The starting design is a nanobody that lays its CDR2 loop across a helix and a strand of a prefoldin subunit from Gryllus longicercus.

Target: MNMDDEKPEASFADVERILNRYNEYQTEHAEMISVLERMESELQRTVNDLDSLRQVGEDSYYYRVSGMPKMKVRDVLPYLQQEKMKKEKQIENLRKKIVQHNEEMTEFKRKHMKRMDTKDMPSTSYAETP

Starting nanobody: QVQLQESGGGLEQPGGSLRLSCATSGVTGDILTIGWYRQAPGKQRELVATFLSTGGIVYADFVEGRFTISRDNAKNTVYLQMNGLRPEDTAVYYCHARIRPPGTSSSRDYWGQGTQVTVSS

The predicted pose of the binder on its target:
């Protein structure tokens, strides 16, 4: 196969780099979605704990597995409310990053991979098999 | 079908120990809480100890460090280690779970049949 019949700046190595970068964008996007789903699940558990703690006696004792001393339920509620708000902010920030990442991926595709969206691929002596 | 089955109750002397077990089965969805309540004759059912969905633990104030809740996820079993037993601990002990079934926004409470703990002076 002779790459000289294609655009002078396109080589097997250049096409491979572009395809690999696009695959990386897709992988990064999937990972960010997975992280978002995990964070949303964690927020739901915090919301569930707030609801559950409001139903137990205020003089009951709350114990965290780590990172927090023994406290009365009445004293824990404002702390967990703040944790909820922090998680909500983190989720909002991640959603913004996902939108930005998607815009970057879309622009990369437009700039470097325009012809890959059509069946009329250029004479692709390395992209089509006989 | 969610099922909770308690075991390990019995008769003990003051200062003695018992270990309660609660085997869980048929759980689908999210466990919001899982733990132990008790009910003495003529009294309302009251919390003893429970896990929360984040892994936090709540103990009632009367526990005073004498009881420890634990779990073995491989066996789907929750335990209550009861030390320093007192006559006022005499009650039926119930396993309890609050669970949100898959695809729903509401939770449901599930109870075991109970196991009797008697502490005679």
């Amino acid at each position: 196969m002779n790459m000289d019949d294609e655009k002078p700046e396109a080589s097997f190595a250049d096409v491979e780099r572009i395809l690999n970068r696009y695959n990386e964008y897709q992988t990064e996007h999937a990972e960010m979605i997975s992280v978002l789903e995990r964070m949303e699940s964690e927020l739901q558990r915090t919301v569930n704990d707030l609801d559950s703690l409001r139903q137990v006696g205020e003089d009951s004792y709350y114990y965290r597995v780590s990172g927090m001393p023994k406290m009365k339920v009445r004293d824990v509620l404002p702390y967990l409310q703040q944790e909820k708000m922090k998680k909500e902010k983190q989720i909002e920030n991640l959603r913004k990053k996902i939108v930005q990442h998607n815009e970057e991926m879309t622009e990369f595709k437009r700039k470097h991979m325009k012809r890959m969206d059509t069946k009329d691929m250029p004479s692709t002596s390395y992209a089509e098999t006989p | 079908q969610v099922q909770l089955q308690e075991s390990g109750g019995g008769l003990e002397q003051p200062g003695g120990s018992l270990r309660l077990s609660c085997a869980t089965s048929g759980v689908t969805g999210d466990i919001l809480t899982i733990g132990w309540y008790r009910q003495a004759p003529g009294k309302q059912r009251e919390l003893v100890a429970t896990f929360l969905s984040t892994g936090g633990i709540v103990y009632a104030d009367f526990v005073e460090g004498r009881f420890t809740i634990s779990r073995d996820n491989a066996k789907n079993t929750v335990y209550l280690q009861m030390n320093g037993l007192r006559p006022e601990d005499t009650a039926v002990y119930y396993c309890h779970a609050r669970i949100r079934p898959p695809g729903t926004s509401s939770s449901r409470d599930y109870w075991g049949q109970g196991t009797q703990v008697t502490v005679s002076s």

Numbering runs sequentially along each chain, not by an antibody scheme. The binder's Leu52, Ser53 and Thr54 gather around the target's helical Asp49, while its Ile57 and Tyr59 pair backbone to backbone with the target's strand at Tyr63 and Tyr61. CDR1 and CDR3 add contacts along the helix.

All structures and verdicts on binding here come from computation, not experiment. Each variant is compared with the parent, the best design so far.

## Arginine 98

In CDR3, Arg98 hydrogen-bonds to the target's Gln55. What does R98N do? The prediction is about level, and the parent stays. Asn98 has no lasting target contact, so the bond seems dispensable.

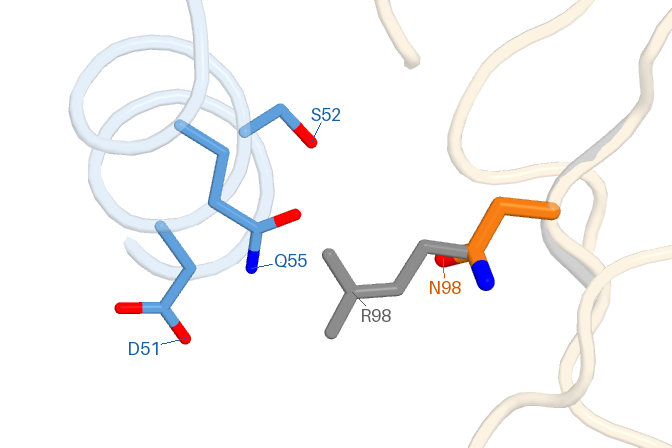
R98N near target Asp51, Ser52 and Gln55, with the old side chain gray, the new one orange and the target blue. Only one of the repeated predictions is pictured each time, with dashes for its possible hydrogen bonds; a bond that most other predictions lack is treated as absent in the text.

## Glycine 56

Gly56 in CDR2 only grazes the target's Tyr62 and Tyr63. Does G56N matter? The modelled interface holds steady, and the mutation is dropped. Asn56 hydrogen-bonds to target Tyr62 and the Val65 backbone and touches Arg64, but these bonds may only replace bonds to water.

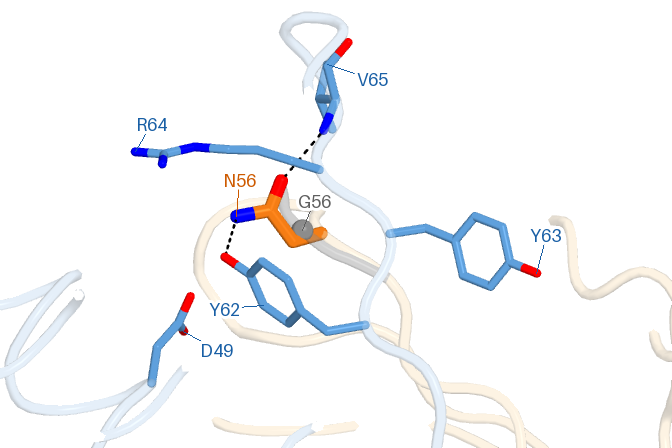
G56N beside target Tyr62, Tyr63, Arg64 and Val65.

## Leucine 52

Leu52 in CDR2 nestles against the target's Asp49, Leu53 and Tyr62. How does L52F fare? It comes out ahead in the prediction and becomes the parent.

Phe52 trades target Tyr62 for Ser52, and the strand pairing slips: the binder's Ile57 now pairs with Arg64, and its Tyr59 with Tyr62. Framework Leu47 also gains a backbone bond to target Tyr61. The benefit could come from the larger nonpolar ring or from this rearrangement.

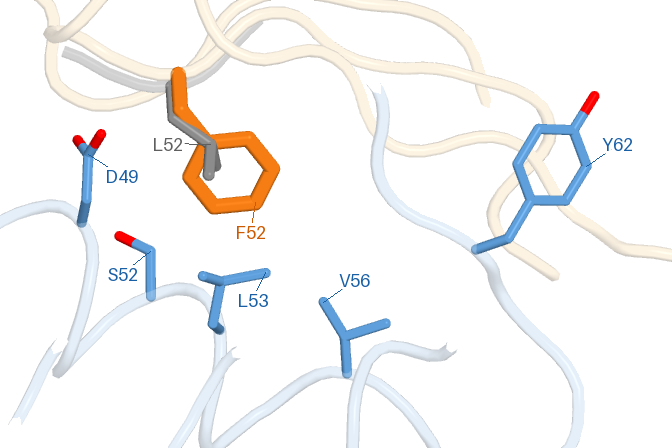
L52F among target Asp49, Ser52, Leu53 and Tyr62.

## Along CDR2

Ser53 and Thr54 hydrogen-bond to the target's Asp49, Val58 touches its Tyr61, Tyr63 and Val73, and Tyr59 pairs with its Tyr62. What follows from S53K, T54K, V58I and Y59F? The modelled interface deteriorates sharply, and the parent stays. No reliable placement emerges. Lysines might suit Asp49 yet repel the target's nearby Arg45, though no mutation can be singled out.

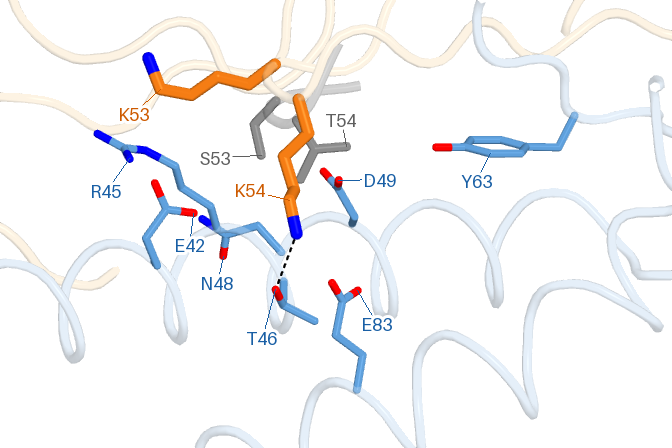
S53K and T54K near target Arg45, Asn48 and Asp49.

## CDR1 and the strand

Leu32 in CDR1 rests against the target's Asn48, while Gly56, Val58 and Tyr59 line its strand. What about L32S, G56E, V58Y and Y59H together? This variant is predicted to bind far more weakly and is discarded. Its position on the target is uncertain, so contacts cannot explain the loss.

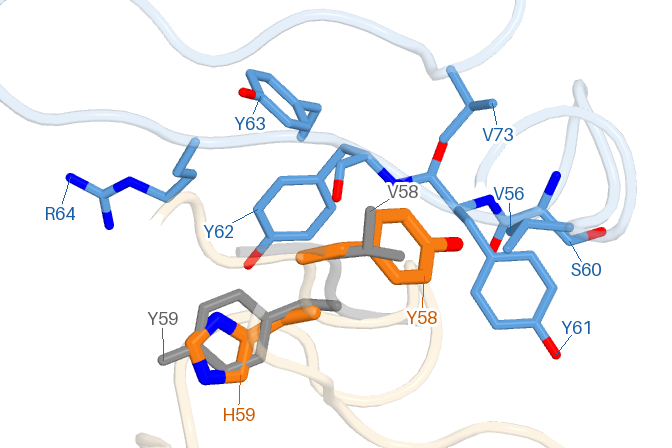
V58Y and Y59H, overlaid on the parent's pose, by target Tyr61, Tyr62, Tyr63 and Arg64.

## Arginine 100

Arg100 in CDR3 hydrogen-bonds to the target's Asn48. What happens with R100S? Predicted binding is essentially unchanged, and the parent stays. Ser100 makes no steady contact, and the binder's Val58 leaves target Val73. This CDR3 bond also appears to contribute little.

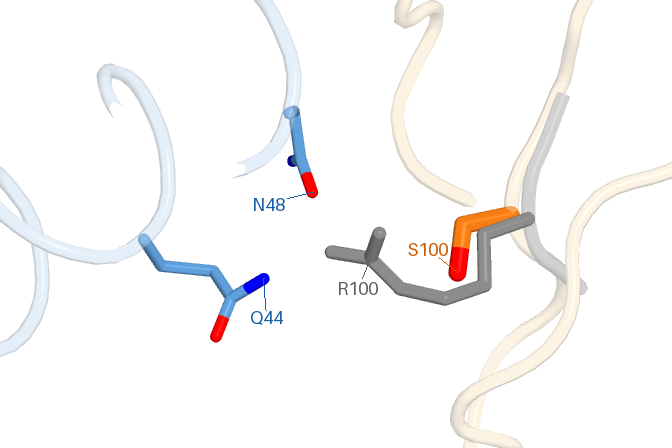
R100S near target Gln44 and Asn48.

## Two loops together

Leu32 touches the target's Asn48, Thr33 skims its Ser52, and Val58 and Tyr59 lie along its strand. Where do L32N, T33D, V58I and Y59L lead? The variant falls far behind in the prediction and is dropped.

Asn32 and Asp33 hydrogen-bond to target Asn48 and Ser52, and binder Glu64 gains a salt bridge to Lys70. Ile58 shifts toward target Leu53 and Val56, while Leu59 keeps only the backbone pairing. The binder's Ser53 loses its bonds to Arg45 and Asp49, which may outweigh the gains.

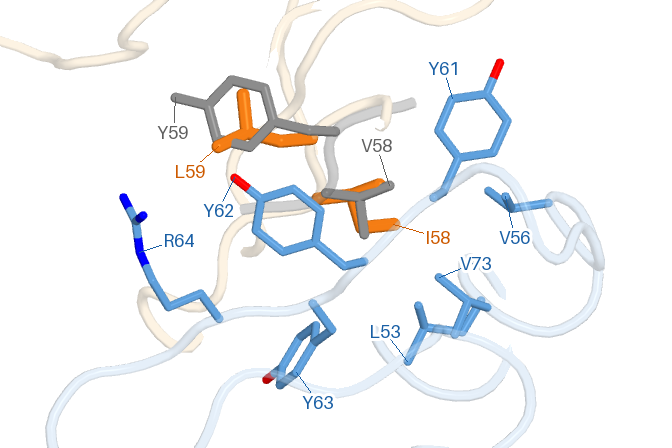
V58I and Y59L near target Leu53, Val56, Tyr61, Tyr62 and Arg64.

## Serine 53

Ser53 hydrogen-bonds to the target's Asp49 and the backbone of its Arg45. How does S53Y compare? The modelled interface improves, making this the parent. Tyr53 gives up the serine's side-chain bonds but keeps the backbone bond to Asp49 and lies against Arg45 and Asn48. Covering more of the helix plausibly repays the loss.

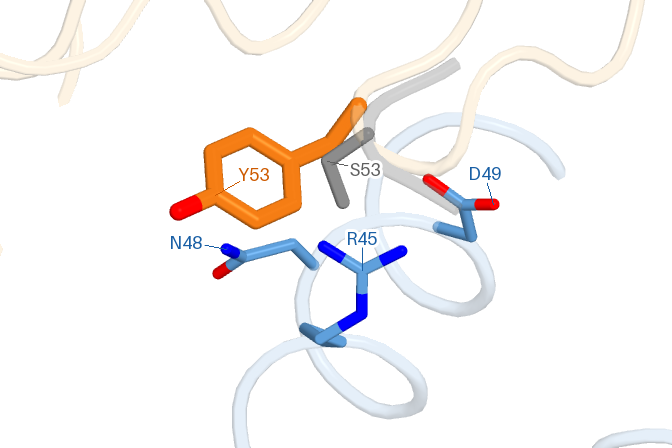
S53Y against target Arg45, Asn48 and Asp49.

## CDR2 with CDR3

Tyr53 and Arg100 both meet the target's Asn48, while Gly56 and Val58 sit by its strand. What comes of Y53W, G56W, V58M and R100Q? The variant is predicted to bind much more weakly, so the parent remains. The model finds no dependable pose. The tryptophans may crowd CDR2, but their effect is not isolated.

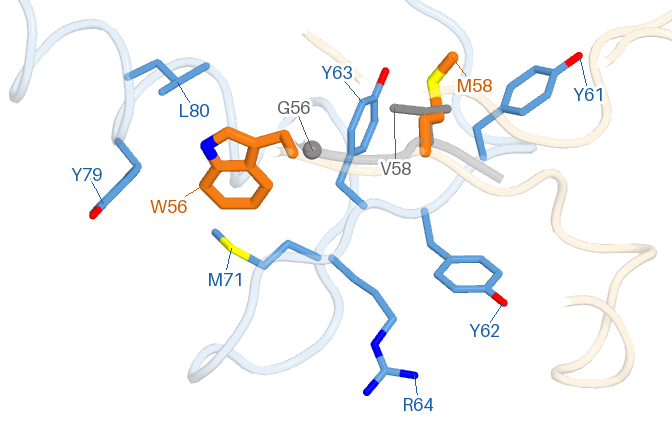
G56W and V58M near target Tyr61, Tyr62, Tyr63 and Arg64.

## Phenylalanine 52

Phe52 contacts the target's Asp49, Ser52 and Leu53. What does a different ring, F52H, bring? The modelled interface deteriorates badly, and phenylalanine stays. The binder has no convincing placement. Since leucine and phenylalanine both fit here, histidine is probably too polar beside target Leu53.

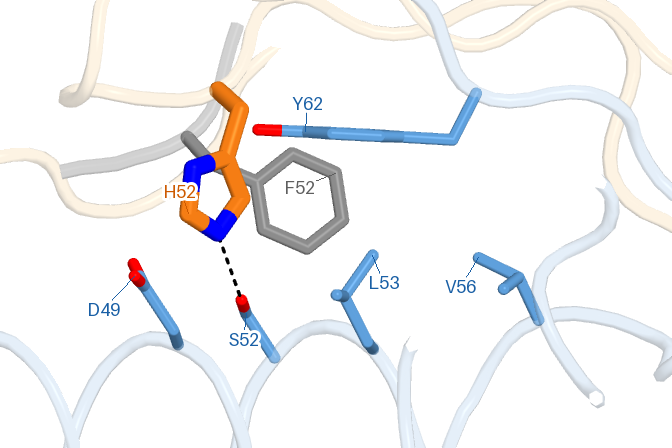
F52H among target Asp49, Ser52, Leu53 and Tyr62.

## Leucine 32

Leu32 still leans on the target's Asn48. How does L32Y turn out? It comes out far behind in the prediction and is not kept. Without a trustworthy pose the cause is unclear, though tyrosine may be too large for this spot.

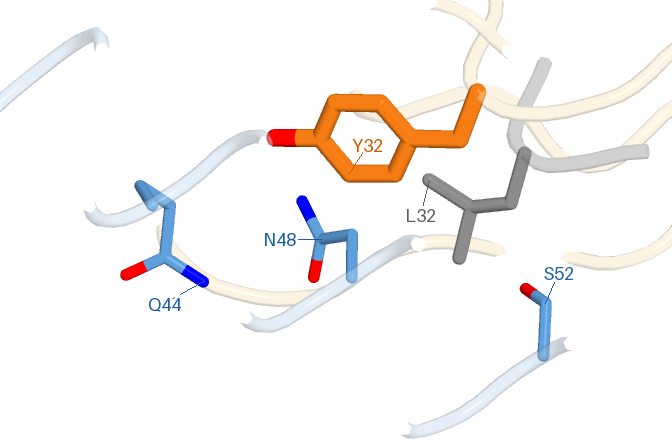
L32Y near target Gln44, Asn48 and Ser52.

## From helix to strand

Phe52 sits on the target's helix, Gly56 brushes its strand, Tyr59 meets its Tyr62 and Arg64, and Ser106 in CDR3 has no regular contact. What do F52L, G56A, Y59D and S106I do? The variant is predicted to bind more tightly, and all are carried forward.

Leu52 and Ala56 both touch target Tyr62. The original pairing returns, binder Ile57 with Tyr63 and Asp59 with Tyr61. Asp59 also hydrogen-bonds to Tyr63 and forms a salt bridge with Lys70, while Ile106 makes no steady contact. A snugger fit along the strand may explain the gain, but the credit cannot be divided.

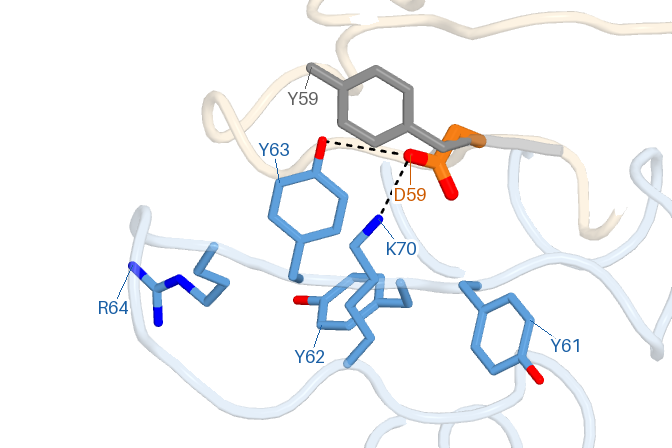
Y59D near target Tyr61, Tyr62, Tyr63 and Lys70.

## Threonine 54

Thr54 touches the target's Arg45 and hydrogen-bonds to its Asp49 through both backbone and side chain. What is the effect of T54Y? The modelled interface deteriorates greatly, and the parent stays.

Tyr54 still touches Arg45 and gains a backbone bond to target Arg64, but loses Asp49. The binder's Tyr53 gains a bond to Arg45, yet it and Arg100 both leave Asn48. The ring probably pries the loop from its seat.

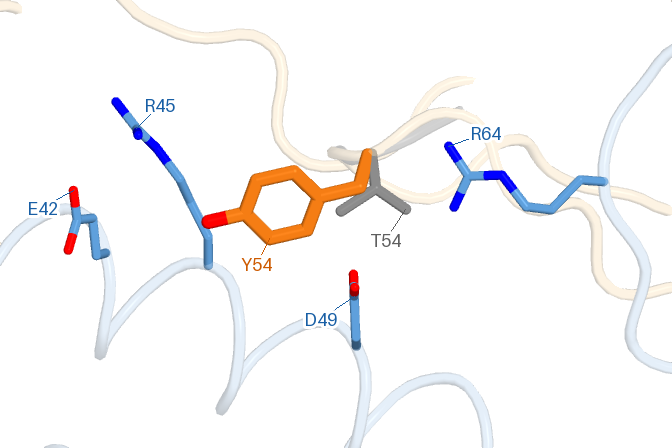
T54Y, with the parent overlaid on the new pose, near target Arg45, Asp49 and Arg64.

## Aspartate 59

Asp59 bonds to the target's Tyr61 backbone, Tyr63 and Lys70. Does the neutral D59Q change things? The prediction hardly moves, and aspartate stays. Gln59 loses the salt bridge and the bond to Tyr63, but rests against that ring and keeps the backbone pairing. The charge therefore seems unnecessary.

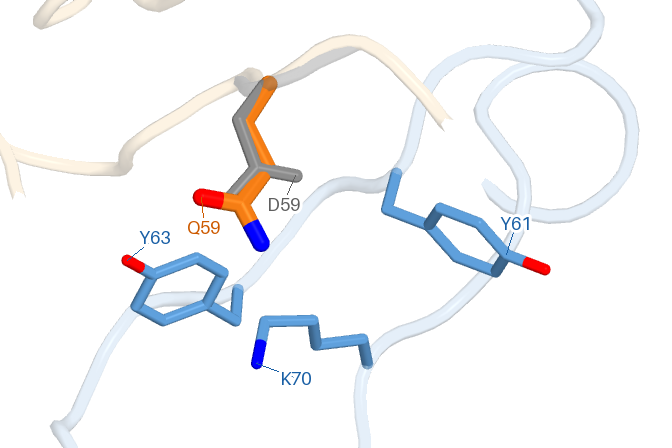
D59Q beside target Tyr61, Tyr63 and Lys70.

## Facing the helix

Thr33 lightly touches the target's Ser52, while Leu52, Tyr53 and Thr54 surround its Asp49. What results from T33V, L52I, Y53K and T54I? Far weaker binding is predicted, and the parent stands. No pose is well defined. Isoleucine lacks the hydroxyl that Thr54 offers Asp49, one possible cause among several.

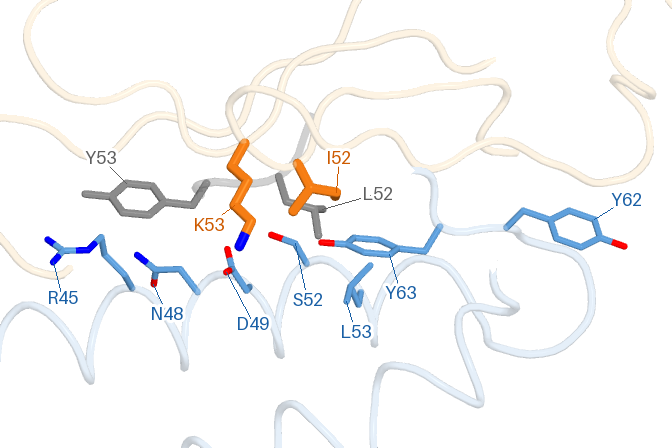
L52I and Y53K near target Arg45, Asn48, Asp49 and Leu53.

## Tyrosine 53

Tyr53 covers the target's Arg45 and Asn48. How does Y53N compare? It runs about even in the prediction, so tyrosine stays. Asn53 touches the same residues, keeps the backbone bond to Asp49 and adds a hydrogen bond to Asn48. Reaching this patch seems to matter more than having a ring.

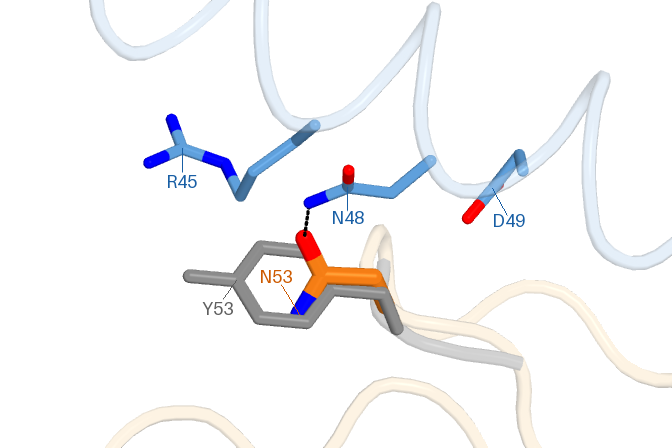
Y53N against target Arg45, Asn48 and Asp49.

## Tryptophan at 54

With Thr54 bonded to the target's Asp49, what does T54W do? The variant lands far behind in the prediction and is discarded. Trp54 retains only its contact with target Arg45. The binder's Tyr53 also loses Asn48, and its Asp59 loses Lys70. As with tyrosine, bulk and the lost Asp49 bonds are the likely causes.

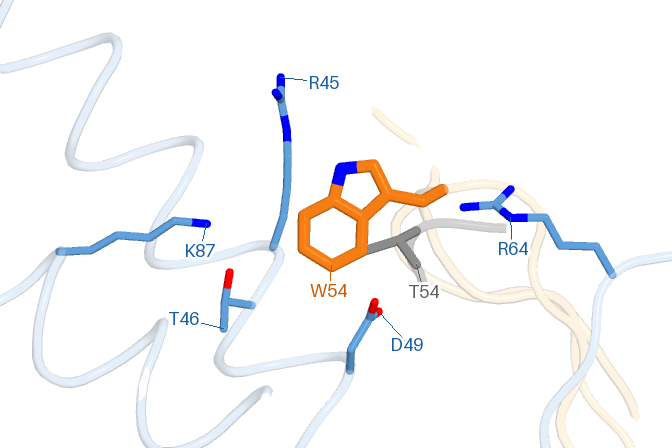
T54W near target Arg45, Thr46, Asp49 and Arg64.

## What this target wants

The best design carries S53Y, G56A, Y59D and S106I, with leucine restored at 52. It comes out far ahead of the start in the prediction, with a confidently modelled interface.

Final nanobody: QVQLQESGGGLEQPGGSLRLSCATSGVTGDILTIGWYRQAPGKQRELVATFLYTGAIVDADFVEGRFTISRDNAKNTVYLQMNGLRPEDTAVYYCHARIRPPGTSISRDYWGQGTQVTVSS

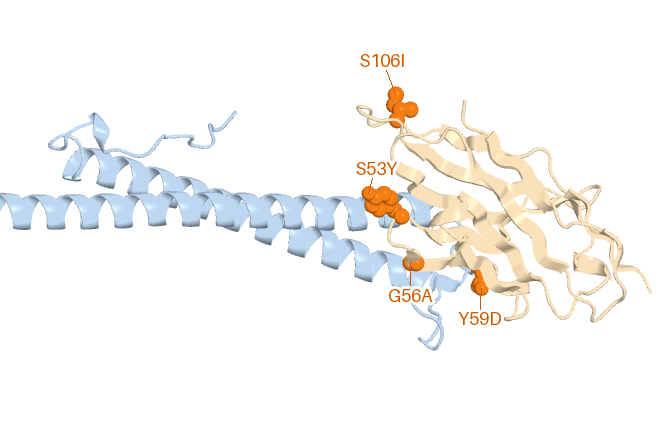
The final complex, with the target pale blue, the binder pale orange and side chains that differ from the start as orange spheres.

The predictions favor an interface carried by CDR2. Against the target's helix, that means nonpolar leucine or phenylalanine at binder position 52, tyrosine or asparagine at 53 to reach Arg45 and Asn48, and a small threonine at 54 bonded to Asp49. Along the target's strand, they favor backbone pairing through binder positions 57 and 59, with aspartate or glutamine at 59 and room for glycine, alanine or asparagine at 56. Either CDR3 arginine, 98 or 100, appears individually replaceable.

They disfavor histidine at 52, large rings at 54, tyrosine in place of Leu32, and new polar contacts gained at the expense of CDR2's hold on the target's Asp49.